Mutations in an antibody Fv against Brachionus dihydrofolate reductase

Target, dihydrofolate reductase from Brachionus: MSDVKLNAIAAMCDQNKGIGIKNQLPWSISEDAEYFLKVVKTTANKSKINAVIIGTNTWKSIPVQERPISPCLNVIISSKETNESLEYSQSADPKKILISRSINEAMIIIREKYSNTVESIYAIGGTRIYKEAMDSKFFNRFYLTRIFGSFNCDTFIEPKNFLDGFKKVDTSNLEKEEKMFNVTLNMLKSDPITGVSYIFEVYEKI

Starting Fv, numbered sequentially along each chain: VH: EVQLVQSGAEVKKPGASVKVSCKASGYEFDLYFIYWVRQAPGQGLEWIGEIDPSDGETNFNEKFKSRATLTVDTSTSTAYLELSSLRSEDTAVYYCARRFREYYWGQGTLVTVSS VL: DIQMTQSPSSLSASVGDRVTITCKASQNIGNNLAWFQQKPGKAPKGLIYSTFILQSGVPSRFSGSGSGTDFTLTISSLQPEDFATYYCQQTYSYPSTFGQGTKVEIK

In silico complex, binder last:
């Protein structure tokens, strides 16, 4: 019950499972951007913070002045990077940046050294990080924005049938999340300017 | 919809201070940095600094660091810029803006410094 | 400080023209570049972030390209409402800095 579990959050083109193009999102949807921030930044216990787990390509796609994602503990998964080789905000607290060689190593460190500090852990991409997270014995929930339409993508969640191992969490079991994030889940939404439709959903491993 | 509504125009004498407000609506205020930019008449844009509403941490352009103060009031979703020891070259339109992926700007506040 | 240099400083164009504005950084900034439109007496309006991602509500005739030090804003078919001044901004290093602006005028 005090064991911190691994989650993932992604926005995905439902048609092709695409999550990016040229290391950036293929869309710009303000409510989805805000949903991301709400999920990764909000804690039930205000004395705690969340952690995010990030691959190097996703790290580099974040504007330098927005790295690390504050107030989160940012865990970069890399065998090559060092604190000196990472680029991040000049004002950042370097104690909020951790480099780990694998998600399993990161989970052990967080559960041993940060159990009183970190409330929730979110893998935030890319493809390799999502796959490693879903394969982890620590994996719990996938917070997934399904975006409808056709989008040109060069980066995907893999395998394309990854949801076969998950079930969608019913709205009746999401009351805490809806209140905590001030959001409506499992409801079809539309961007008022572009008309792009999307749904915020939560998936659990079977 | 995202809106940033700033306080009205100010006329000040050299040596005075000014405090400009920026009231945010249409989003969760404490999730996004607020930054401040000014534009002198007929000139380009100059970044003053920024504030994280979640913890009050600030970053400043060194040019302004000794005279500028950035604060927020999360209960009213309002950001403030205070600039002290005003000079005539501080005459400008002052803008607040919200950053994270998409950029939204306030309408601007003209501050005129004249003797 | 990173200097951002726009060219041209002004240009004249007709409705329907293709317009290209460039922005050059004094050092490599990756993709940490945004574009803004400003009309006289109005606040800047966000157009593009991360070099090429259109902000929601921005018409598809606007596009951004480039990386590193050389960046381009393109308006594929100029419309009457596009006559304005355009600015680039780097978000790589503090202090964040802007180009001096490019004024697009009606011919």
């Amino acid at each position: 019950m005090s064991d911190v579990k691994l989650n993932a959050i992604a926005a995905m083109c439902d048609q092709n499972k695409g999550i990016g193009i040229k290391n950036q999102l293929p869309w710009s949807i303000s409510e989805d951007a805000e949903y991301f921030l709400k999920v990764v930044k909000t804690t039930a216990n205000k004395s705690k913070i969340n952690a995010v787990i990030i691959g190097t390509n996703t790290w580099k796609s974040i504007p330098v002045q927005e790295r690390p994602i504050s107030p989160c503990l940012n865990v970069i998964i890399s065998s090559k990077e060092t604190n000196e080789s990472l680029e991040y905000s000049q004002s950042a607290d370097p104690k909020k940046i951790l480099i780990s060689r694998s998600i399993n190593e990161a989970m052990i460190i967080i559960r041993e050294k940060y159990s009183n500090t970190v409330e929730s852990i979110y893998a935030i991409g890319g493809t390799r990080i999502y796959k490693e997270a879903m394969d982890s014995k620590f994996f719990n929930r996938f917070y997934l924005t399904r975006i409808f339409g056709s989008f040109n993508c060069d980066t995907f969640i893999e395998p394309k049938n990854f949801l076969d191992g998950f079930k969608k969490v019913d709205t009746s079991n999401l009351e805490k999340e809806e209140k905590m994030f001030n959001v409506t889940l499992n409801m079809l939404k539309s961007d008022p300017i572009t008309g792009v439709s999307y749904i915020f959903e939560v998936y659990e491993k079977i | 919809e995202v809106q940033l509504v700033q306080s009205g125009a100010e006329v000040k004498k050299p040596g005075a201070s000014v405090k400009v407000s920026c009231k945010a609506s249409g989003y969760e205020f404490d999730l996004y940095f607020i930054y401040w930019v000014r534009q002198a008449p007929g000139q380009g844009l100059e970044w003053i600094g920024e504030i994280d509403p979640s913890d009050g941490e600030t970053n400043f352009n060194e040019k302004f660091k000794s005279r500028a103060t950035l604060t927020v009031d999360t209960s009213t979703s309002t950001a403030y810029l205070e600039l002290s020891s005003l000079r005539s070259e501080d005459t400008a339109v002052y803008y607040c803006a919200r950053r994270f992926r998409e950029y939204y700007w306030g309408q601007g506040t003209l501050v005129t410094v004249s003797s | 400080d990173i200097q951002m240099t726009q060219s041209p400083s002004s240009l004249s164009a007709s409705v329907g023209d293709r317009v290209t504005i460039t922005c050059k950084a004094s050092q490599n900034i990756g993709n940490n570049l945004a574009w803004f439109q400003q009309k006289p007496g109005k606040a800047p309006k966000g157009l593009i972030y991360s070099t090429f991602i259109l902000q929601s509500g921005v018409p598809s005739r606007f596009s951004g390209s480039g990386s590193g030090t050389d960046f381009t804003l393109t308006i594929s078919s100029l419309q009457p409402e596009d006559f304005a001044t355009y600015y680039c901004q780097q978000t790589y290093s503090y202090p964040s800095t802007f180009g001096q602006g490019t004024k697009v005028e009606i011919k």

All structures and binding outcomes here came from computational prediction rather than measurement.

1. Given heavy E57K, heavy R99Y and light N32F, the model expected binding far weaker than that of the starting design, which remained the running best. Heavy Arg99 in CDR-H3 had lain against target Gln65 and hydrogen-bonded to its backbone, while light Asn32 in CDR-L1 had bonded to the backbone of target Val64. Heavy Glu57 in CDR-H2 had made no lasting contact. The variant could not be placed reliably, so its new contacts were unknown.

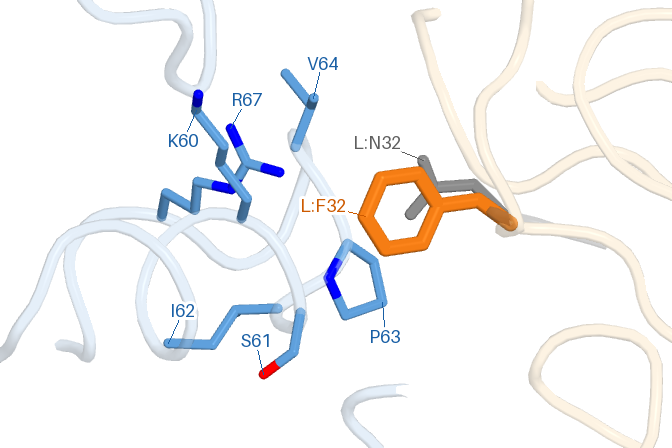
Light N32F near target Ser61, Ile62, Pro63 and Val64, with the old side chain gray, the new one orange and target residues blue. Here and below, any dashes link polar atoms that lie close in one sampled model; the text goes by what most predictions agree on, which may be fewer bonds.

2. With heavy R99Y, light N32F and light Y92R, the predicted interface was far worse than that of the running best. Besides changing the same two backbone-binding residues, this variant replaced light Tyr92 in CDR-L3, which had rested on target Val64 and Glu87 and hydrogen-bonded to the latter. Arginine could in principle pair with that glutamate, but no dependable pose emerged.

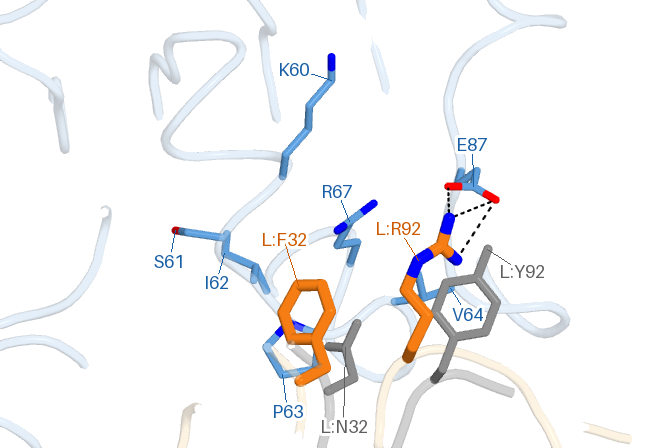
Light N32F and Y92R near target Pro63, Val64 and Glu87.

3. The variant with just heavy R99Y and light N32F was thought to be far less able to bind, and again had no settled position. This pair was therefore enough to cause the predicted loss. Giving up hydrogen bonds to neighboring target residues, Val64 and Gln65, was a plausible cause, although either mutation might have been chiefly responsible.

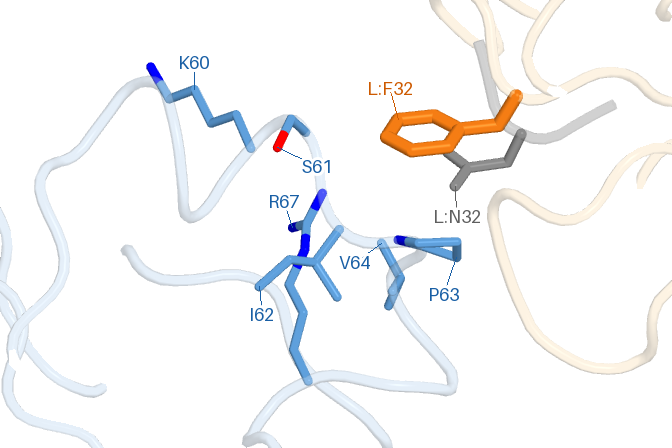
Light N32F beside target Ser61, Ile62, Pro63 and Val64.

4. Given heavy P53V and light Y92R, the model expected diminished binding. Light Arg92 stayed against target Val64 and formed a salt bridge with Glu87. Heavy position 53 in CDR-H2 had no regular contact before or after, but nearby heavy Asp52 lost its hydrogen bond to target Ser70, whose backbone bonded to heavy Ser54 instead. Heavy Phe33 also met target Glu66. These contacts did not clearly explain the decline, and neither mutation was kept.

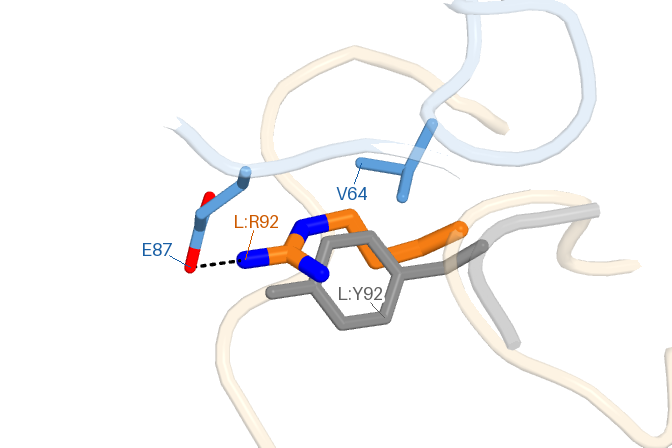
Light Y92R with target Val64 and Glu87.

5. For heavy E28W, L31M and D52L, the modelled interface was far poorer than that of the running best, with no trustworthy pose. In CDR-H1, heavy Glu28 and Leu31 had lain along the target helix bearing Glu34, Leu37, Lys38 and Lys41, making hydrogen bonds through their backbones. Larger or more flexible side chains may have disturbed that fit. Leucine at heavy 52 also could not reproduce the aspartate's bond to target Ser70.

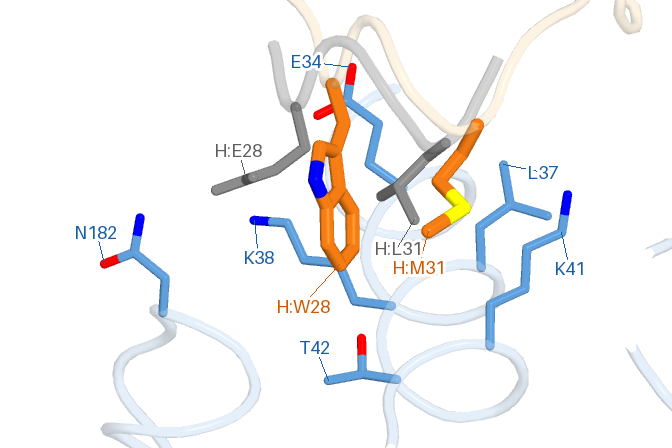
Heavy L31M and E28W beside target Glu34, Leu37, Lys38 and Lys41.

6. The heavy R99Y and light Y92R variant was predicted to leave the Fv far less able to bind. Light Asn32 was intact this time, yet the model still could not locate the Fv with confidence. Since light Arg92 had allowed a pose in variant 4, suspicion fell on replacing heavy Arg99, whose long, flexible side chain may have reached target Gln65 in a way tyrosine could not.

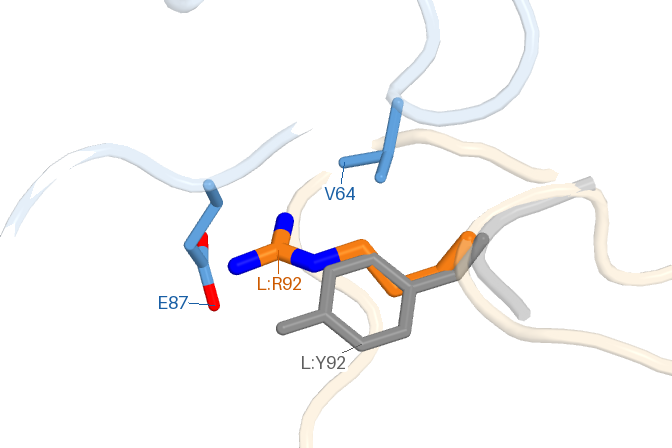
Light Y92R near target Val64 and Glu87, with the variant overlaid on the earlier design's pose.

7. Given heavy Y32E and light S50W, the model expected greatly diminished binding and offered no firm pose. Heavy Tyr32 in CDR-H1 had covered target Glu34 and Leu37 and hydrogen-bonded to Glu34. Glutamate removed the ring and probably brought like charges together. Light Ser50 in CDR-L2 had only grazed target Gln24, and tryptophan may have been too bulky there.

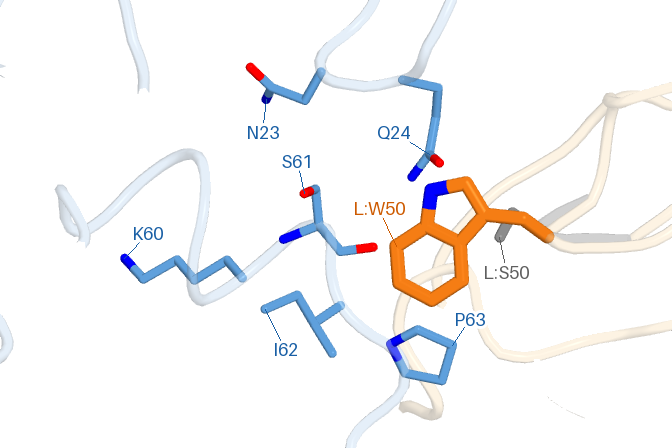
Light S50W near target Gln24, Ser61 and Pro63, with the variant overlaid on the earlier design's pose.

8. With light N32F and Y94S, the predicted interface was better than that of the running best, and both mutations were carried forward. Light Phe32 traded the bond to target Val64 for packing against Ser61, Ile62 and Pro63, a patch suited to a nonpolar ring. In CDR-L3, light Tyr94 had leaned on target Gln65 and Gln90, whereas serine only brushed Gln65. The backbones of light Thr91 and Tyr92 gained hydrogen bonds to the target's Val64–Gln65 stretch, while heavy Arg99 lost its bond there. Phenylalanine was evidently acceptable in this setting, casting further suspicion on heavy R99Y.

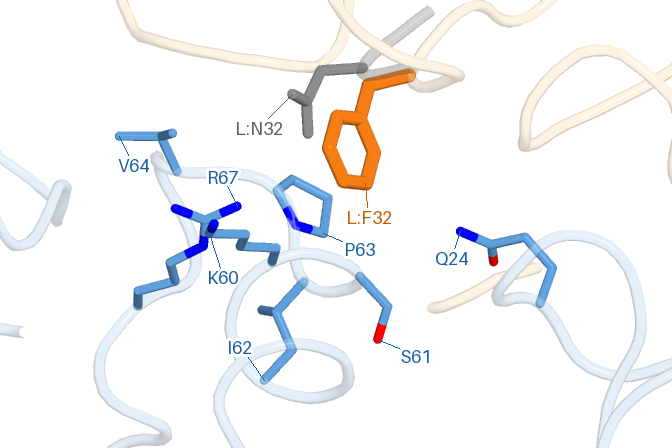
Light N32F with target Ser61, Ile62, Pro63 and Val64.

9. The variant carrying heavy Y27G, heavy E28L and light S96R was thought to be much less able to bind, and its placement was uncertain. Heavy Glu28 had bonded to target Glu34 through its backbone while holding a like charge nearby, so leucine might have relieved some repulsion. Heavy Tyr27 and light Ser96 had scarcely reached target Glu34 and Gln65, respectively. The contacts explained little, though glycine may have loosened CDR-H1 or arginine crowded CDR-L3.

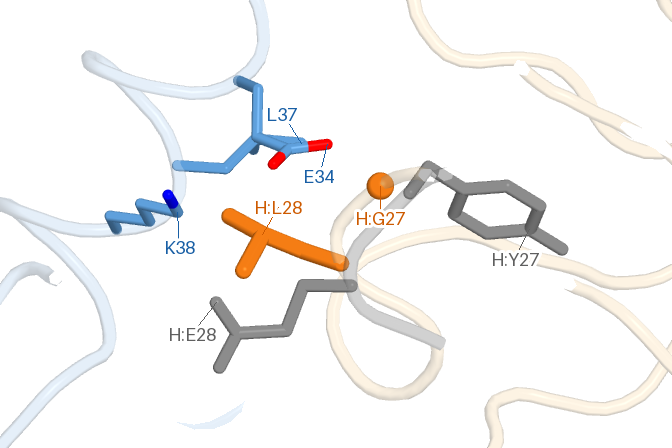
Heavy E28L and Y27G near target Glu34, Leu37 and Lys38, with the variant overlaid on the earlier design's pose.

10. Given heavy Y32N and light Y49R, the model expected much weaker binding, with no reliable arrangement of the complex. Both tyrosines had combined packing with a hydrogen bond, heavy Tyr32 at target Glu34 and Leu37, and light Tyr49, a framework residue, at target Ser28. Asparagine and arginine could still donate hydrogen bonds, so lost ring shape and reach seemed a reasonable explanation.

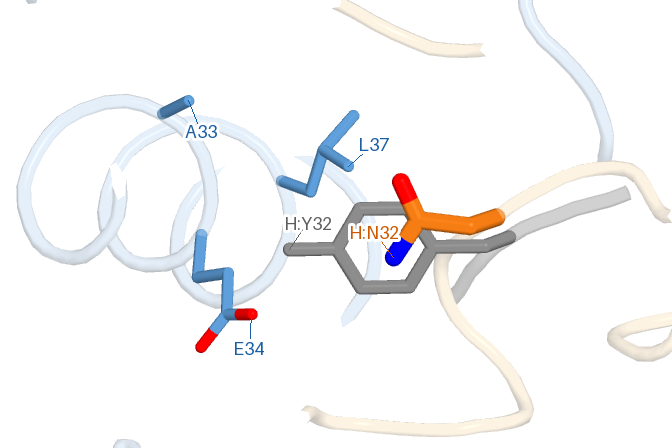
Heavy Y32N beside target Ala33, Glu34 and Leu37.

11. For heavy D52Y and light I53L, the computed interface was far worse than that of the running best, and no pose was convincing. Heavy Asp52 had hydrogen-bonded to target Ser70, and light Ile53 in CDR-L2 had rested against target Gln24. Exchanging a small acid for a large ring was the more drastic change, but leucine's different branching could also have mattered.

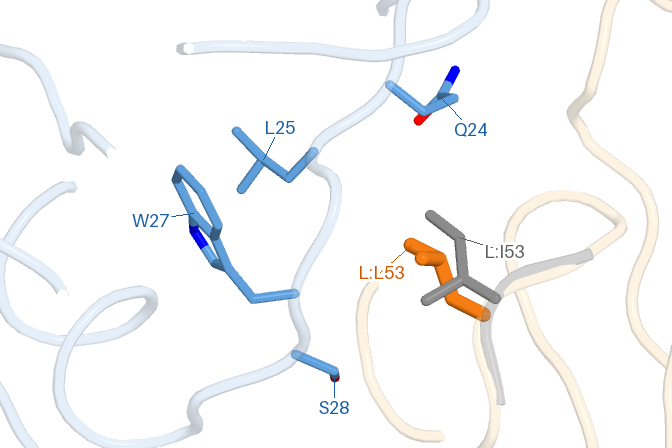
Light I53L near target Gln24, Leu25 and Ser28, with the variant overlaid on the earlier design's pose.

12. The heavy R99Y and light Y92R variant, now built on the updated running best, was predicted to be far less able to bind. This time its contacts could be read. Heavy Arg99 had packed against target Gln65 and formed a salt bridge with Glu66, but tyrosine merely lay against Glu66. Light Arg92 paired with target Glu87 and kept the backbone bond to Val64, though not to Gln65. Heavy Glu28 also lost its bond to target Glu34. The missing positive charge beside Glu66 probably contributed to the decline.

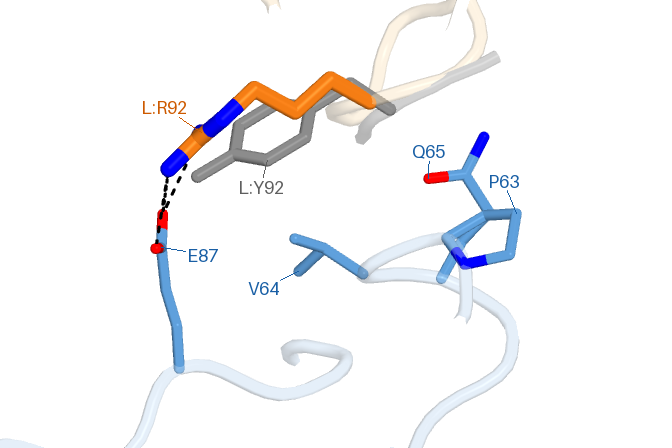
Light Y92R with target Pro63, Val64, Gln65 and Glu87.

13. Given heavy E57K and light Y92R, the model expected improved binding, and this variant became the running best. Light Arg92 again replaced a hydrogen bond to target Glu87 with a salt bridge, now with heavy Arg99 retained. Heavy Lys57 came lightly against target Ser91, Ala92 and Asp93, where a positive charge may have suited the aspartate better than glutamate had. Heavy Phe33 and Tyr35 gained contacts with target Glu66, and heavy Glu50 with Gln65. Neither mutation could be credited alone.

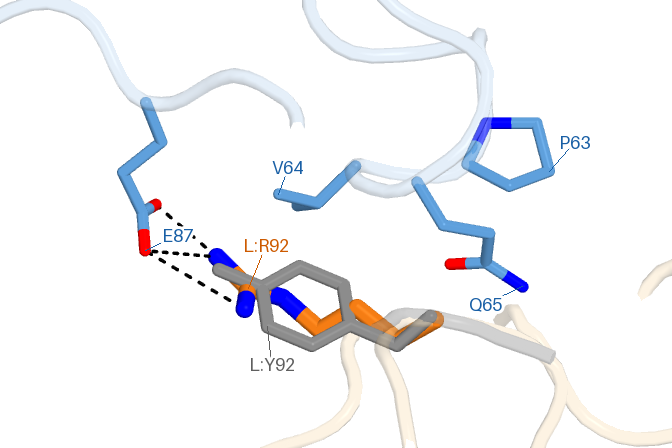
Light Y92R beside target Val64, Gln65 and Glu87.

14. With heavy Y32D and F100L, the predicted interface fell far below that of the running best, and the Fv could not be positioned confidently. Heavy Phe100 in CDR-H3 had covered target Ala33, Phe36 and Leu37, a hydrophobic helix face that it shared with heavy Tyr32. Leucine offered less surface, while aspartate removed the neighboring ring and probably faced repulsion from target Glu34.

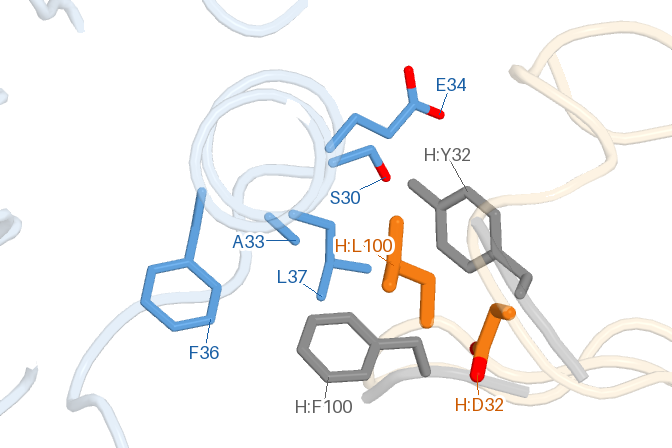
Heavy F100L and Y32D near target Ala33, Glu34, Phe36 and Leu37.

15. The heavy D52G and light F32V variant was thought to leave the Fv far less able to bind. Light Val32 touched only target Pro63, where phenylalanine had also reached Ser61 and Ile62, suggesting that valine was too small. Heavy Gly52 gave up an already faint contact with target Ser70 and may have made CDR-H2 more flexible. The light chain gained contacts with target Ile21 and Lys22, but its Arg92 came close to the like-charged target Arg67.

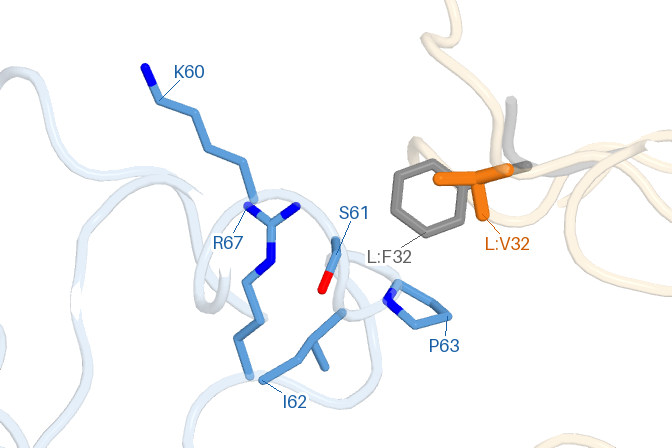
Light F32V with target Ser61, Ile62 and Pro63.

16. Given heavy P53V, light T91L and light S94Y, the model expected stronger binding, and all three joined the running best. The restored light Tyr94 spread across target Gln65, Ser89 and Gln90 and hydrogen-bonded to Ser89, far beyond serine's reach. Light Leu91 only skimmed target Pro63 to Gln65, and heavy Val53 remained without a steady partner. Light Arg92 lost its hold on target Val64, and heavy Tyr35 its bond to Glu66. The tyrosine was the likeliest source of the gain, though it was not tested alone.

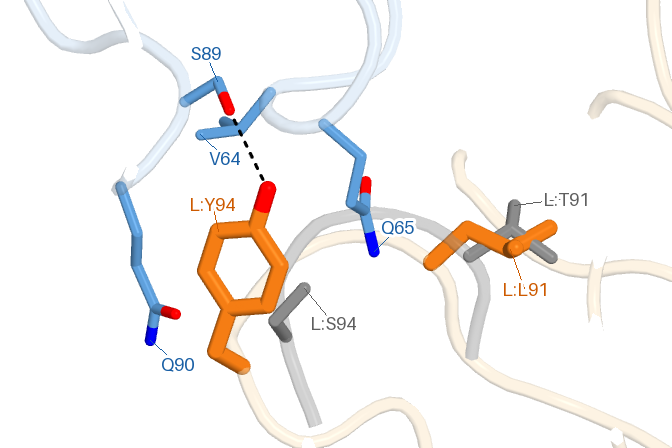
Light S94Y and T91L with target Val64, Gln65, Ser89 and Gln90.

17. For heavy Y32G and light F32L, the modelled interface was far worse than that of the running best, with no dependable pose. Glycine removed the side chain that had engaged target Glu34 and Leu37, and leucine replaced the flat ring lying over target Ser61 to Pro63. Lost aromatic packing at either site could have accounted for the result.

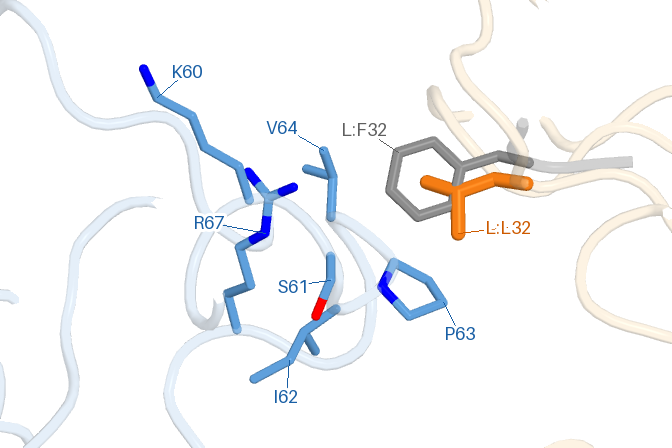
Light F32L near target Ser61, Ile62 and Pro63, with the variant overlaid on the earlier design's pose.

Variant 16 was the best overall, with a confidently modelled interface and predicted binding far better than at the start. It retained heavy P53V and E57K and light N32F, T91L and Y92R, while light position 94 had returned to tyrosine.

Final Fv: VH: EVQLVQSGAEVKKPGASVKVSCKASGYEFDLYFIYWVRQAPGQGLEWIGEIDVSDGKTNFNEKFKSRATLTVDTSTSTAYLELSSLRSEDTAVYYCARRFREYYWGQGTLVTVSS VL: DIQMTQSPSSLSASVGDRVTITCKASQNIGNFLAWFQQKPGKAPKGLIYSTFILQSGVPSRFSGSGSGTDFTLTISSLQPEDFATYYCQQLRSYPSTFGQGTKVEIK

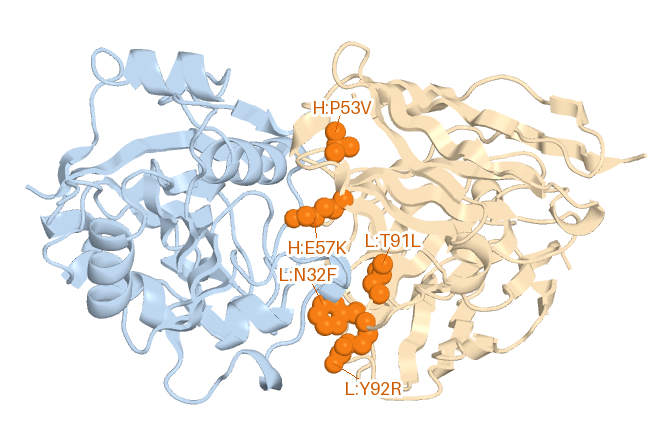
The whole final complex, with the target pale blue, the Fv pale orange and side chains that differ from the start as orange spheres.

The predictions favored aromatic rings on the target's exposed packing surfaces: heavy Tyr32 and Phe100 on the helix from Ala33 to Leu37, light Phe32 over Ser61 to Pro63, and light Tyr94 across Gln65, Ser89 and Gln90. They also favored positive charge facing target acids, with heavy Arg99 at Glu66 and light Arg92 at Glu87, and accommodated heavy Lys57 near Asp93. Around these, heavy Glu28 and Leu31 lay along the same target helix, heavy Glu102 and light Tyr49 hydrogen-bonded to target Ser28, and CDR-L2 met target Gln24.

The changes to avoid, by these predictions, were tyrosine at heavy 99, small or acidic residues at heavy 32, and smaller aliphatic residues at light 32. Every variant replacing heavy Asp52 also fared poorly, even though its direct contact had faded by the end. All of these readings came from combined mutations, and context mattered: heavy P53V and light Y92R lowered predicted binding together in the starting design, yet both belonged to the final one.